Scientist: This site on a PilZ domain-containing protein from Leptospira mixes greasy side chains, exposed strand backbone and charged groups. How does a nanobody cover the nonpolar parts while satisfying the polar ones?

The target sequence is: MSGSPDKQPRSHRYHPGVYADYIIQIEFGLITLHAKIGNISETGICLILNGEDLNMTESVYGSVIEKKSGKRIEFEGDIIWVGEETIDDKIRFVYGLKFREPLILTESLVLINLSLQDP

The starting nanobody is: QVQLVESGGGLVQAGDSLTLSCAASGRTSSTLAMGWFRQHPGKEREFVASIIWSNGSTYYADSVKGRFTISRDDVKNMVYLQMNSLKPEDTAVYYCAAGKYWYKDLTEDDVDYWGQGTQVTVSS

Computed backbone of the complex, before any changes:
């Protein structure tokens, strides 16, 4: 790793099952894309998409949405890395985003993240 | 194992063109990004150009934009660097590079596989 905080190897760990109550909506021109959370923190998110739909040179605008309540957190971020991974036996495209402004995560997201840190 | 073998280097005059080739044996889908770095005498390797294999998107260092073109041949597992309007400042050892991830601010520490390098010398 180059030592830059923006190139975090841990952002490549993917836990889509524990975030199943959440979905991501991304506004891309006239199209709304949906993504799953691979991981999330106050400073960034790993998005899991079926295709290579995002433009690497433009800011990404979207929302983190809790499915049951409809609660949403809006974000703007820049893509800092992209990869192709096999997740749940399907090829997926994963994007690491750095948020322009830190997010205040919901209590349920904080609790999910704490459960991932326990040994 | 991914193995990268460069070819096409040599001695040329300023203003000439040259095409570098990189044969990428053993490449898999988990090697999303490929590209070129170069190393000037006494310096660290610097980014030149990259390509995202799956969609063909290309990225260039500012010093080569408009003069260099990276491309790929998916069938032959080849990556090319077309270098036009060469300058003495382009003199370097050029390395083919590959990695699992594409990074916006790619550095040599982000590269997973390196070729042996091919010398390009541009005389004035």
């Amino acid at each position: 790793m180059s030592g830059s905080p923006d190139k975090q190897p841990r952002s490549h760990r993917y836990h889509p099952g524990v975030y199943a109550d959440y979905i991501i909506q991304i506004e891309f021109g006239l199209i709304t894309l949906h993504a799953k959370i691979g991981n999330i923190s106050e400073t960034g998110i790993c998005l899991i998409l079926n295709g290579e739909d995002l433009n690497m040179t433009e800011s990404v605008y979207g929302s983190v949405i809790e499915k049951k309540s409809g609660k949403r957190i809006e974000f703007e971020g820049d893509i800092i890395w992209v990869g192709e991974e096999t997740i749940d036996d399907k090829i997926r495209f994963v994007y690491g985003l750095k948020f322009r402004e830190p997010l205040i995560l919901t209590e349920s997201l904080v609790l999910i993240n704490l459960s991932l840190q326990d040994p | 194992q991914v193995q990268l073998v460069e070819s096409g280097g040599g001695l040329v005059q300023a203003g000439d063109s040259l095409t570098l080739s990189c044969a990428a044996s053993g490449r898999t889908s988990s090697t999303l990004a490929m590209g070129w770095f170069r190393q000037h005498p006494g310096k660290e390797r610097e980014f030149v150009a990259s390509i995202i294999w799956s969609n063909g998107s290309t990225y260039y260092a500012d010093s080569v934009k408009g003069r260099f073109t990276i491309s790929r041949d998916d069938v032959k597992n080849m990556v090319y660097l077309q270098m036009n309007s060469l300058k003495p400042e382009d003199t370097a050892v050029y390395y083919c590079a590959a990695g699992k991830y594409w990074y916006k601010d790619l550095t040599e520490d982000d590269v997973d596989y390196w070729g042996q390098g091919t010398q390009v010398t541009v005389s004035s």

Colleague: Every structure and binding outcome here is computed, not measured. Numbering runs sequentially along each chain, with no antibody scheme. Initially, the binder's CDR3 lies along the target strand bearing Ile80, Trp81 and Val82, with CDR1 and CDR2 alongside.

Scientist: The binder's Asp110, in CDR3, packs against the target's Lys7 and forms a salt bridge with it. Is Asp110Trp a neutral replacement?

Colleague: No, it is predicted to be highly detrimental, and no reliable binding arrangement emerges. The indole may be too bulky here, though this trial cannot separate size from loss of charge.

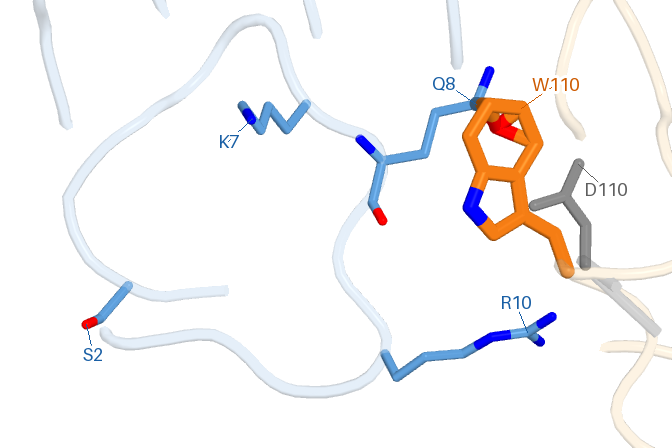
Asp110Trp near the target's Lys7, Gln8 and Arg10, with the old side chain gray, the new one orange and target residues blue. In every panel, a dashed line is a polar contact in that particular model; a bond that most other predictions lack is treated as absent in the text.

Scientist: Leu32, in CDR1, rests on the target's Val82 and Gly83. Should Leu32Phe bind worse than the starting design?

Colleague: No, it should bind better, and it becomes the current lead. The phenyl ring keeps those contacts and also reaches the target's Glu84 and Phe93. Glycine leaves the strand surface open, which probably suits a broad, flat ring.

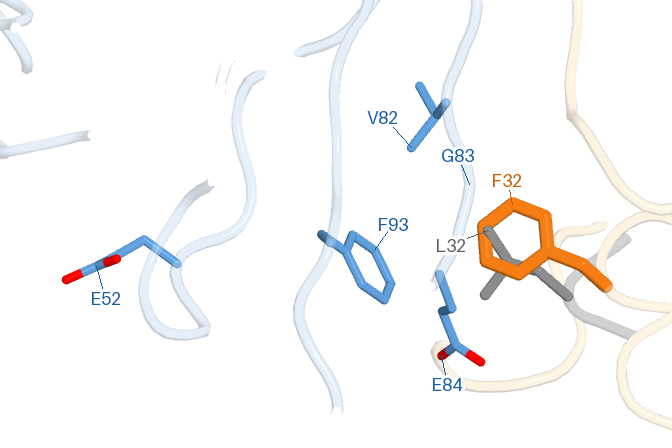
Leu32Phe beside the target's Val82, Gly83, Glu84 and Phe93.

Scientist: Ile52, in CDR2, touches the target's Met56. In CDR3, Tyr103 packs on the target's Lys7 and Trp81 and hydrogen-bonds to the Lys7 backbone, while Lys104 packs and pairs backbones with its Ile80. Do Ile52Leu, Tyr103His and Lys104Arg together enhance affinity?

Colleague: No, predicted affinity is diminished. The binder shifts, and His103 trades the target's Lys7 for Gln8 while staying on Trp81. Leu52 and Arg104 keep the old contacts, and Arg104 adds hydrogen bonds to the target backbone at Met56 and Ile79. The binder's Ser54 gains Phe93 but loses its bond to Glu84. The new bonds apparently fail to compensate, but no single replacement can be blamed.

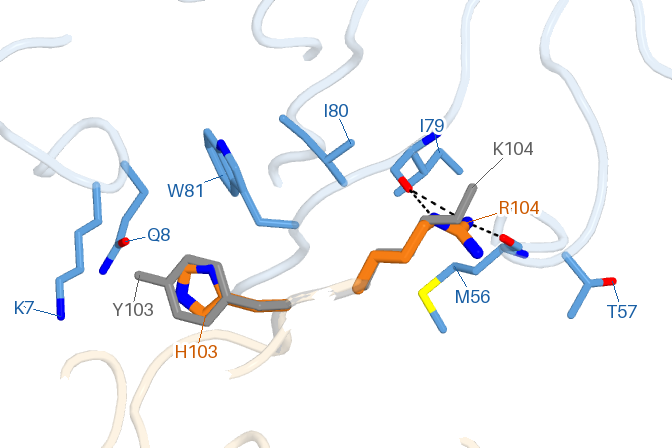
Tyr103His and Lys104Arg near the target's Lys7, Gln8, Met56, Ile79, Ile80 and Trp81.

Scientist: Ser54, in CDR2, hydrogen-bonds to the target's Glu84. Trp102, in CDR3, covers its Met56, Trp81 and Val82 and pairs with the Val82 backbone, and Tyr103 touches Lys7 and Trp81. Are Ser54Asn, Trp102Ile and Tyr103Gln tolerated together?

Colleague: No, much of the predicted affinity is lost, and the binder cannot be placed with confidence. Stripping neighboring aromatic rings from CDR3 plausibly removes important packing, although the effects of the three replacements are entangled.

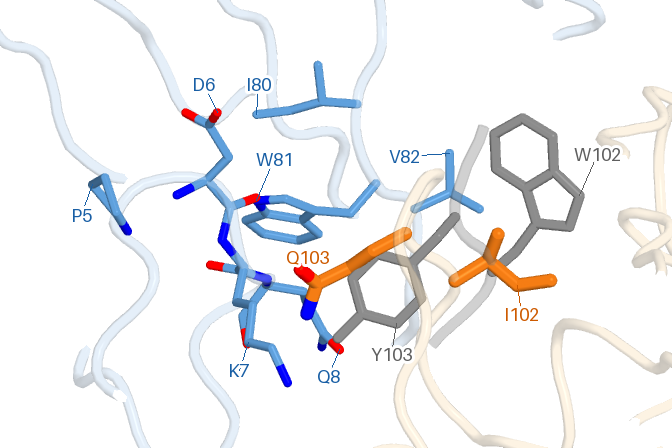
Trp102Ile and Tyr103Gln near the target's Lys7, Ile80, Trp81 and Val82.

Scientist: Tyr101, also in CDR3, lies against the target's Pro9, Trp81 and Gly83 and hydrogen-bonds to Glu85. Does Tyr101Ala make a better or a worse binder?

Colleague: A far worse one by prediction, with no dependable model of the complex. A methyl group offers neither the ring's surface nor its hydroxyl, so the tyrosine looks like an anchor.

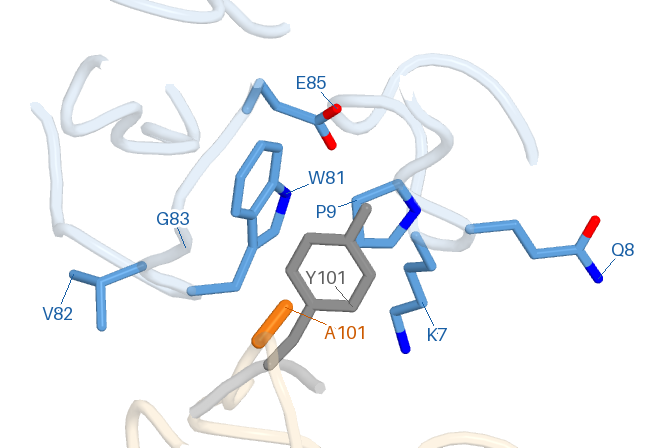
Tyr101Ala near the target's Pro9, Trp81, Gly83 and Glu85.

Scientist: Asn55, in CDR2, only grazes the target's Asp53 and Phe93. Does Asn55Trp weaken or strengthen the association?

Colleague: It is predicted to strengthen it, and this variant becomes the current lead. The indole spreads over the target's Asp53, Met56, Val82, Phe93 and Tyr95. The binder shifts, its Ser57 gaining a hydrogen bond to Asp53 while its Ile52 and Tyr59 ease off Met56. The gain likely comes from burying a mostly nonpolar patch that asparagine leaves uncovered.

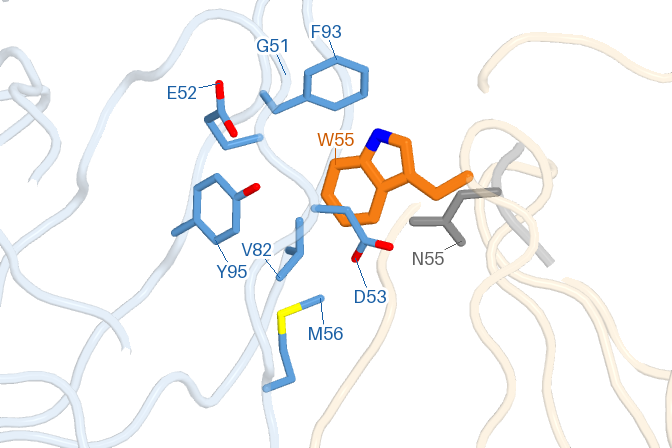
Asn55Trp among the target's Asp53, Met56, Val82, Phe93 and Tyr95.

Scientist: The binder's Ser54 now packs on the target's Phe93 as well as hydrogen-bonding to Glu84. Is Ser54Lys neutral for binding?

Colleague: Yes, it is predicted to be about neutral, so the current lead stays. Lysine forms a salt bridge with Glu84 and keeps Phe93, and the binder's Tyr59 returns to the target's Met56. With the cost of shedding water, the ion pair may be worth little more than the hydrogen bond it replaces.

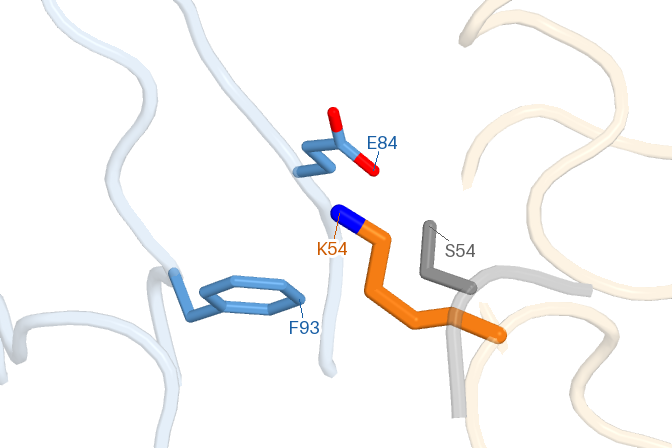
Ser54Lys beside the target's Glu84 and Phe93.

Scientist: Asp105, in CDR3, has no lasting contact with the target in the current lead. Should Asp105Thr bind worse?

Colleague: Yes, it should bind much worse. Threonine merely brushes the target's Lys7, while the binder's Ser57 loses Asp53 and its Tyr101 loses Val82. The contacts hardly explain so large a drop; perhaps the aspartate helps shape the loop.

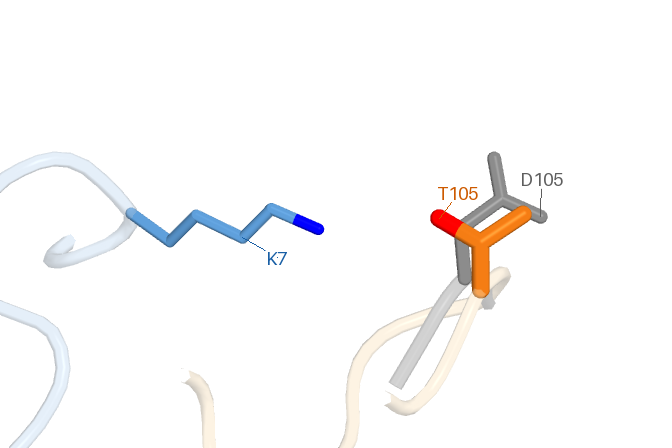
Asp105Thr near the target's Lys7.

Scientist: The binder's Phe32 covers the target from Val82 to Glu84, plus Phe93. Tyr101 touches its Pro9 and Trp81 through Gly83 and bonds to Glu85, and Trp102 sits on Met56, Trp81 and Val82. Do Phe32His, Tyr101Arg and Trp102Val together enhance affinity?

Colleague: No, computed affinity falls sharply. His32 retains only the target's Glu84, Arg101 packs on Trp81 and hydrogen-bonds to Tyr14, and Val102 keeps just the backbone bond to Val82. The binder shifts, and its Trp55 loses Val82 and Tyr95, though Ile52 and Tyr59 pick up Glu84 and Met56 respectively. The combined loss of aromatic packing is the likely cause.

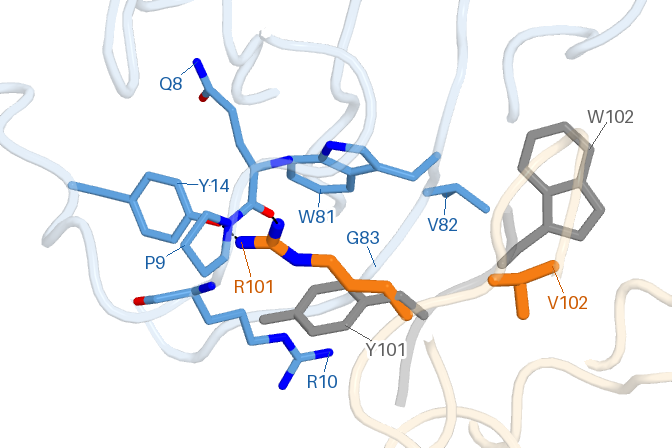
Tyr101Arg and Trp102Val near the target's Pro9, Tyr14, Trp81, Val82 and Gly83.

Scientist: Asp109, in CDR3, makes no steady contact with the target. Is Asp109Ser tolerated?

Colleague: Yes, with predicted affinity about unchanged, and the current lead stands. Serine scarcely reaches the target's Arg10, so this charge seems dispensable.

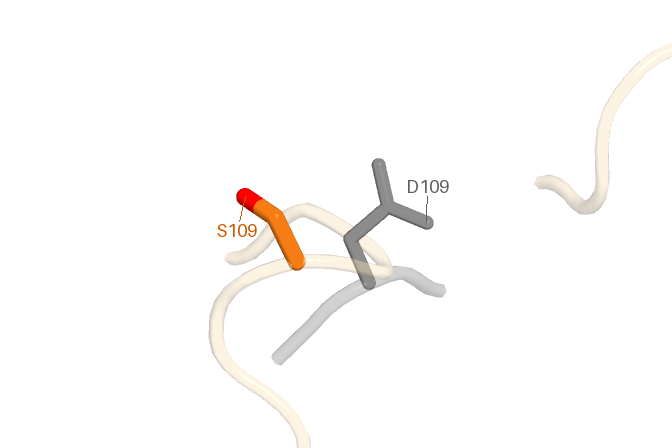
Asp109Ser, with no target residue close enough to be drawn.

Scientist: Ser29, in CDR1, has no persistent target contact. Ser54 meets the target's Glu84 and Phe93, and Asp110 has a salt bridge to its Lys7 and a hydrogen bond to Gln8. Do Ser29Ala, Ser54Lys and Asp110His make a better or a worse binder?

Colleague: A better one by prediction, and all three carry forward into the current lead. Lys54 packs on the target's Glu84 and forms a salt bridge with it, while Ala29 and His110 make no steady contact. The binder's Ser57 loses its bond to Asp53, and its Lys100 loses a salt bridge with Glu85. Ser54Lys alone is neutral, and these contacts do not explain the gain. The Lys7 salt bridge appears expendable, however, which points toward bulk as the trouble with Asp110Trp.

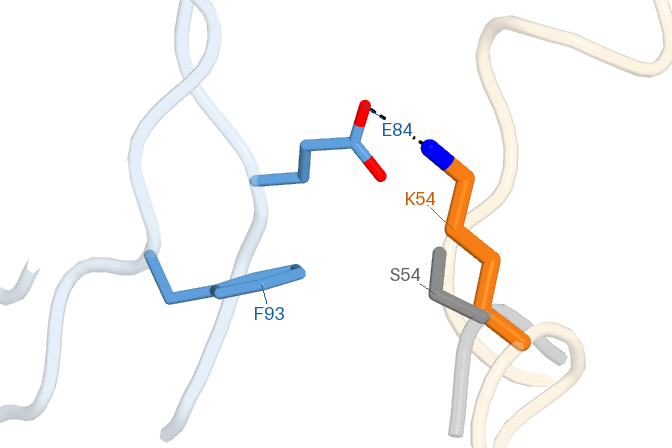
Ser54Lys beside the target's Glu84 and Phe93.

Scientist: The binder's Tyr103 now lies against the target's Pro9 and Trp81. Does Tyr103His alone weaken or strengthen the association?

Colleague: It weakens the modelled association. Histidine keeps Trp81 but loses Pro9, and the binder's Trp102 also slips off Trp81. The smaller, more polar ring probably covers this surface less well, and may contribute to the earlier loss with Ile52Leu and Lys104Arg.

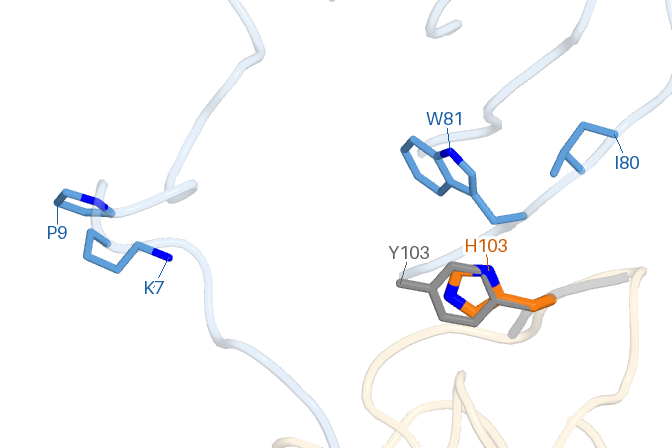
Tyr103His near the target's Pro9 and Trp81.

Scientist: The binder's Trp102 still spans the target's Met56, Trp81 and Val82. Is Trp102Phe neutral?

Colleague: No, it is expected to be detrimental. Phenylalanine keeps Met56, Val82 and the backbone bond but misses Trp81. The binder's Tyr101 loses Val82, although its Lys100 regains the salt bridge with Glu85. An aromatic ring alone seems insufficient without the indole's reach.

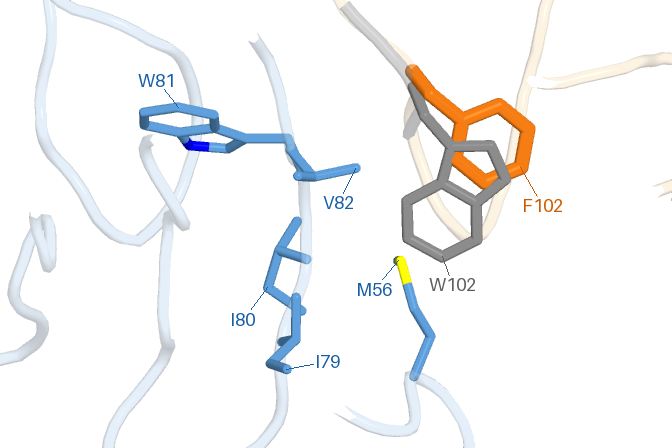
Trp102Phe beside the target's Met56, Trp81 and Val82.

Scientist: Ser57, in CDR2, no longer holds any target residue steadily. Should Ser57Thr bind worse than the current lead?

Colleague: No, it should bind about the same, and it is not kept. Threonine makes no steady contact either, so its extra methyl presumably has little to bury.

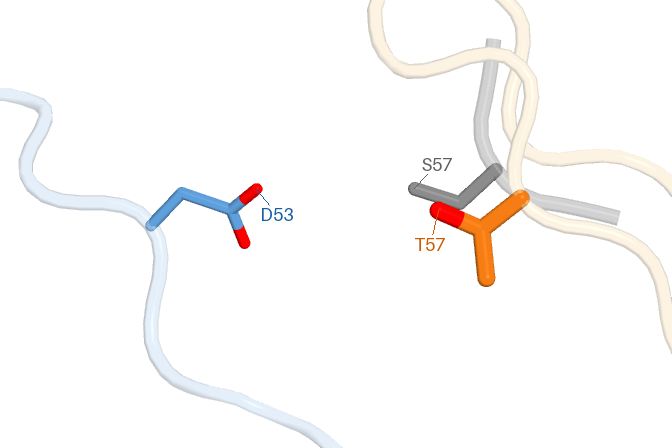
Ser57Thr near the target's Asp53.

Scientist: The binder's Ile52 now only skims the target's Met56. Does Ile52Val enhance affinity?

Colleague: No, predicted affinity is comparable, and isoleucine stays. Valine touches Met56 just as lightly, suggesting that the missing carbon contributes little.

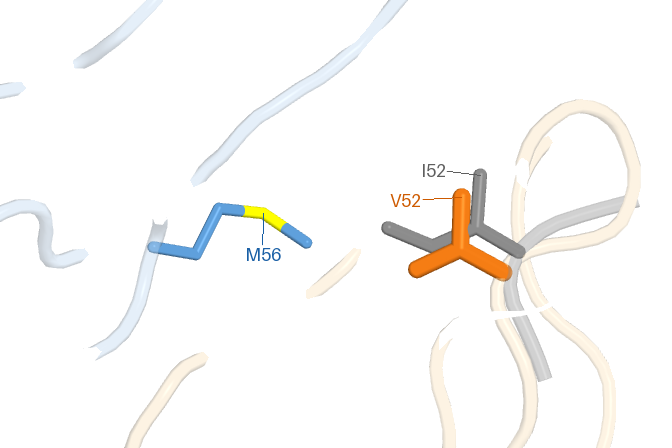
Ile52Val near the target's Met56.

Scientist: Which design is best overall?

Colleague: The one carrying Ser29Ala, Leu32Phe, Ser54Lys, Asn55Trp and Asp110His. It is predicted to bind far better than the starting nanobody, with a confidently modelled interface.

Its sequence is: QVQLVESGGGLVQAGDSLTLSCAASGRTASTFAMGWFRQHPGKEREFVASIIWKWGSTYYADSVKGRFTISRDDVKNMVYLQMNSLKPEDTAVYYCAAGKYWYKDLTEDHVDYWGQGTQVTVSS

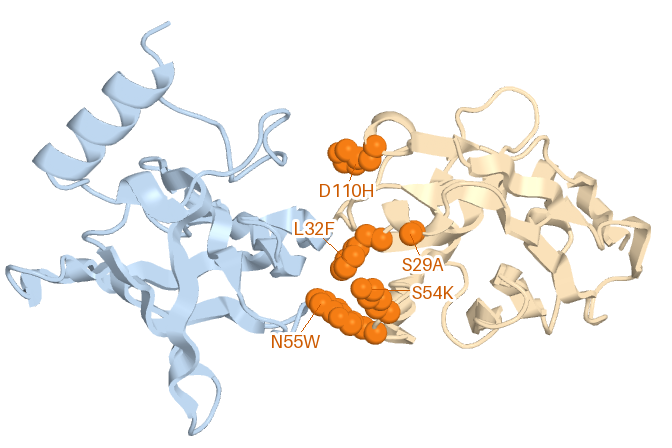
The whole final complex, with the target pale blue, the binder pale orange and side chains that differ from the start as orange spheres.

Scientist: What does this target want from a binder?

Colleague: The predictions favor broad aromatic coverage of its strand from Ile80 to Glu85 and the neighboring surface. In the binder's CDR3, that means Tyr101 over the target's Pro9 and Trp81 through Gly83 with a hydrogen bond to Glu85, Trp102 across Met56, Trp81 and Val82, and Tyr103 against Pro9 and Trp81. The backbones of the binder's Trp102 and Lys104 pair with the target's Val82 and Ile80. The binder's Phe32 and Trp55 extend the coverage to Phe93, with Trp55 also reaching Tyr95.

Salt bridges appear to matter less: the binder's Lys54 suits the target's Glu84 but brings no predicted gain alone, and its positions 52, 57 and 109 accept modest changes. The predictions argue against smaller or more polar substitutes for the binder's aromatics at 101 to 103, against tryptophan at 110, and against threonine in place of Asp105, even though that aspartate makes no steady contact with the target.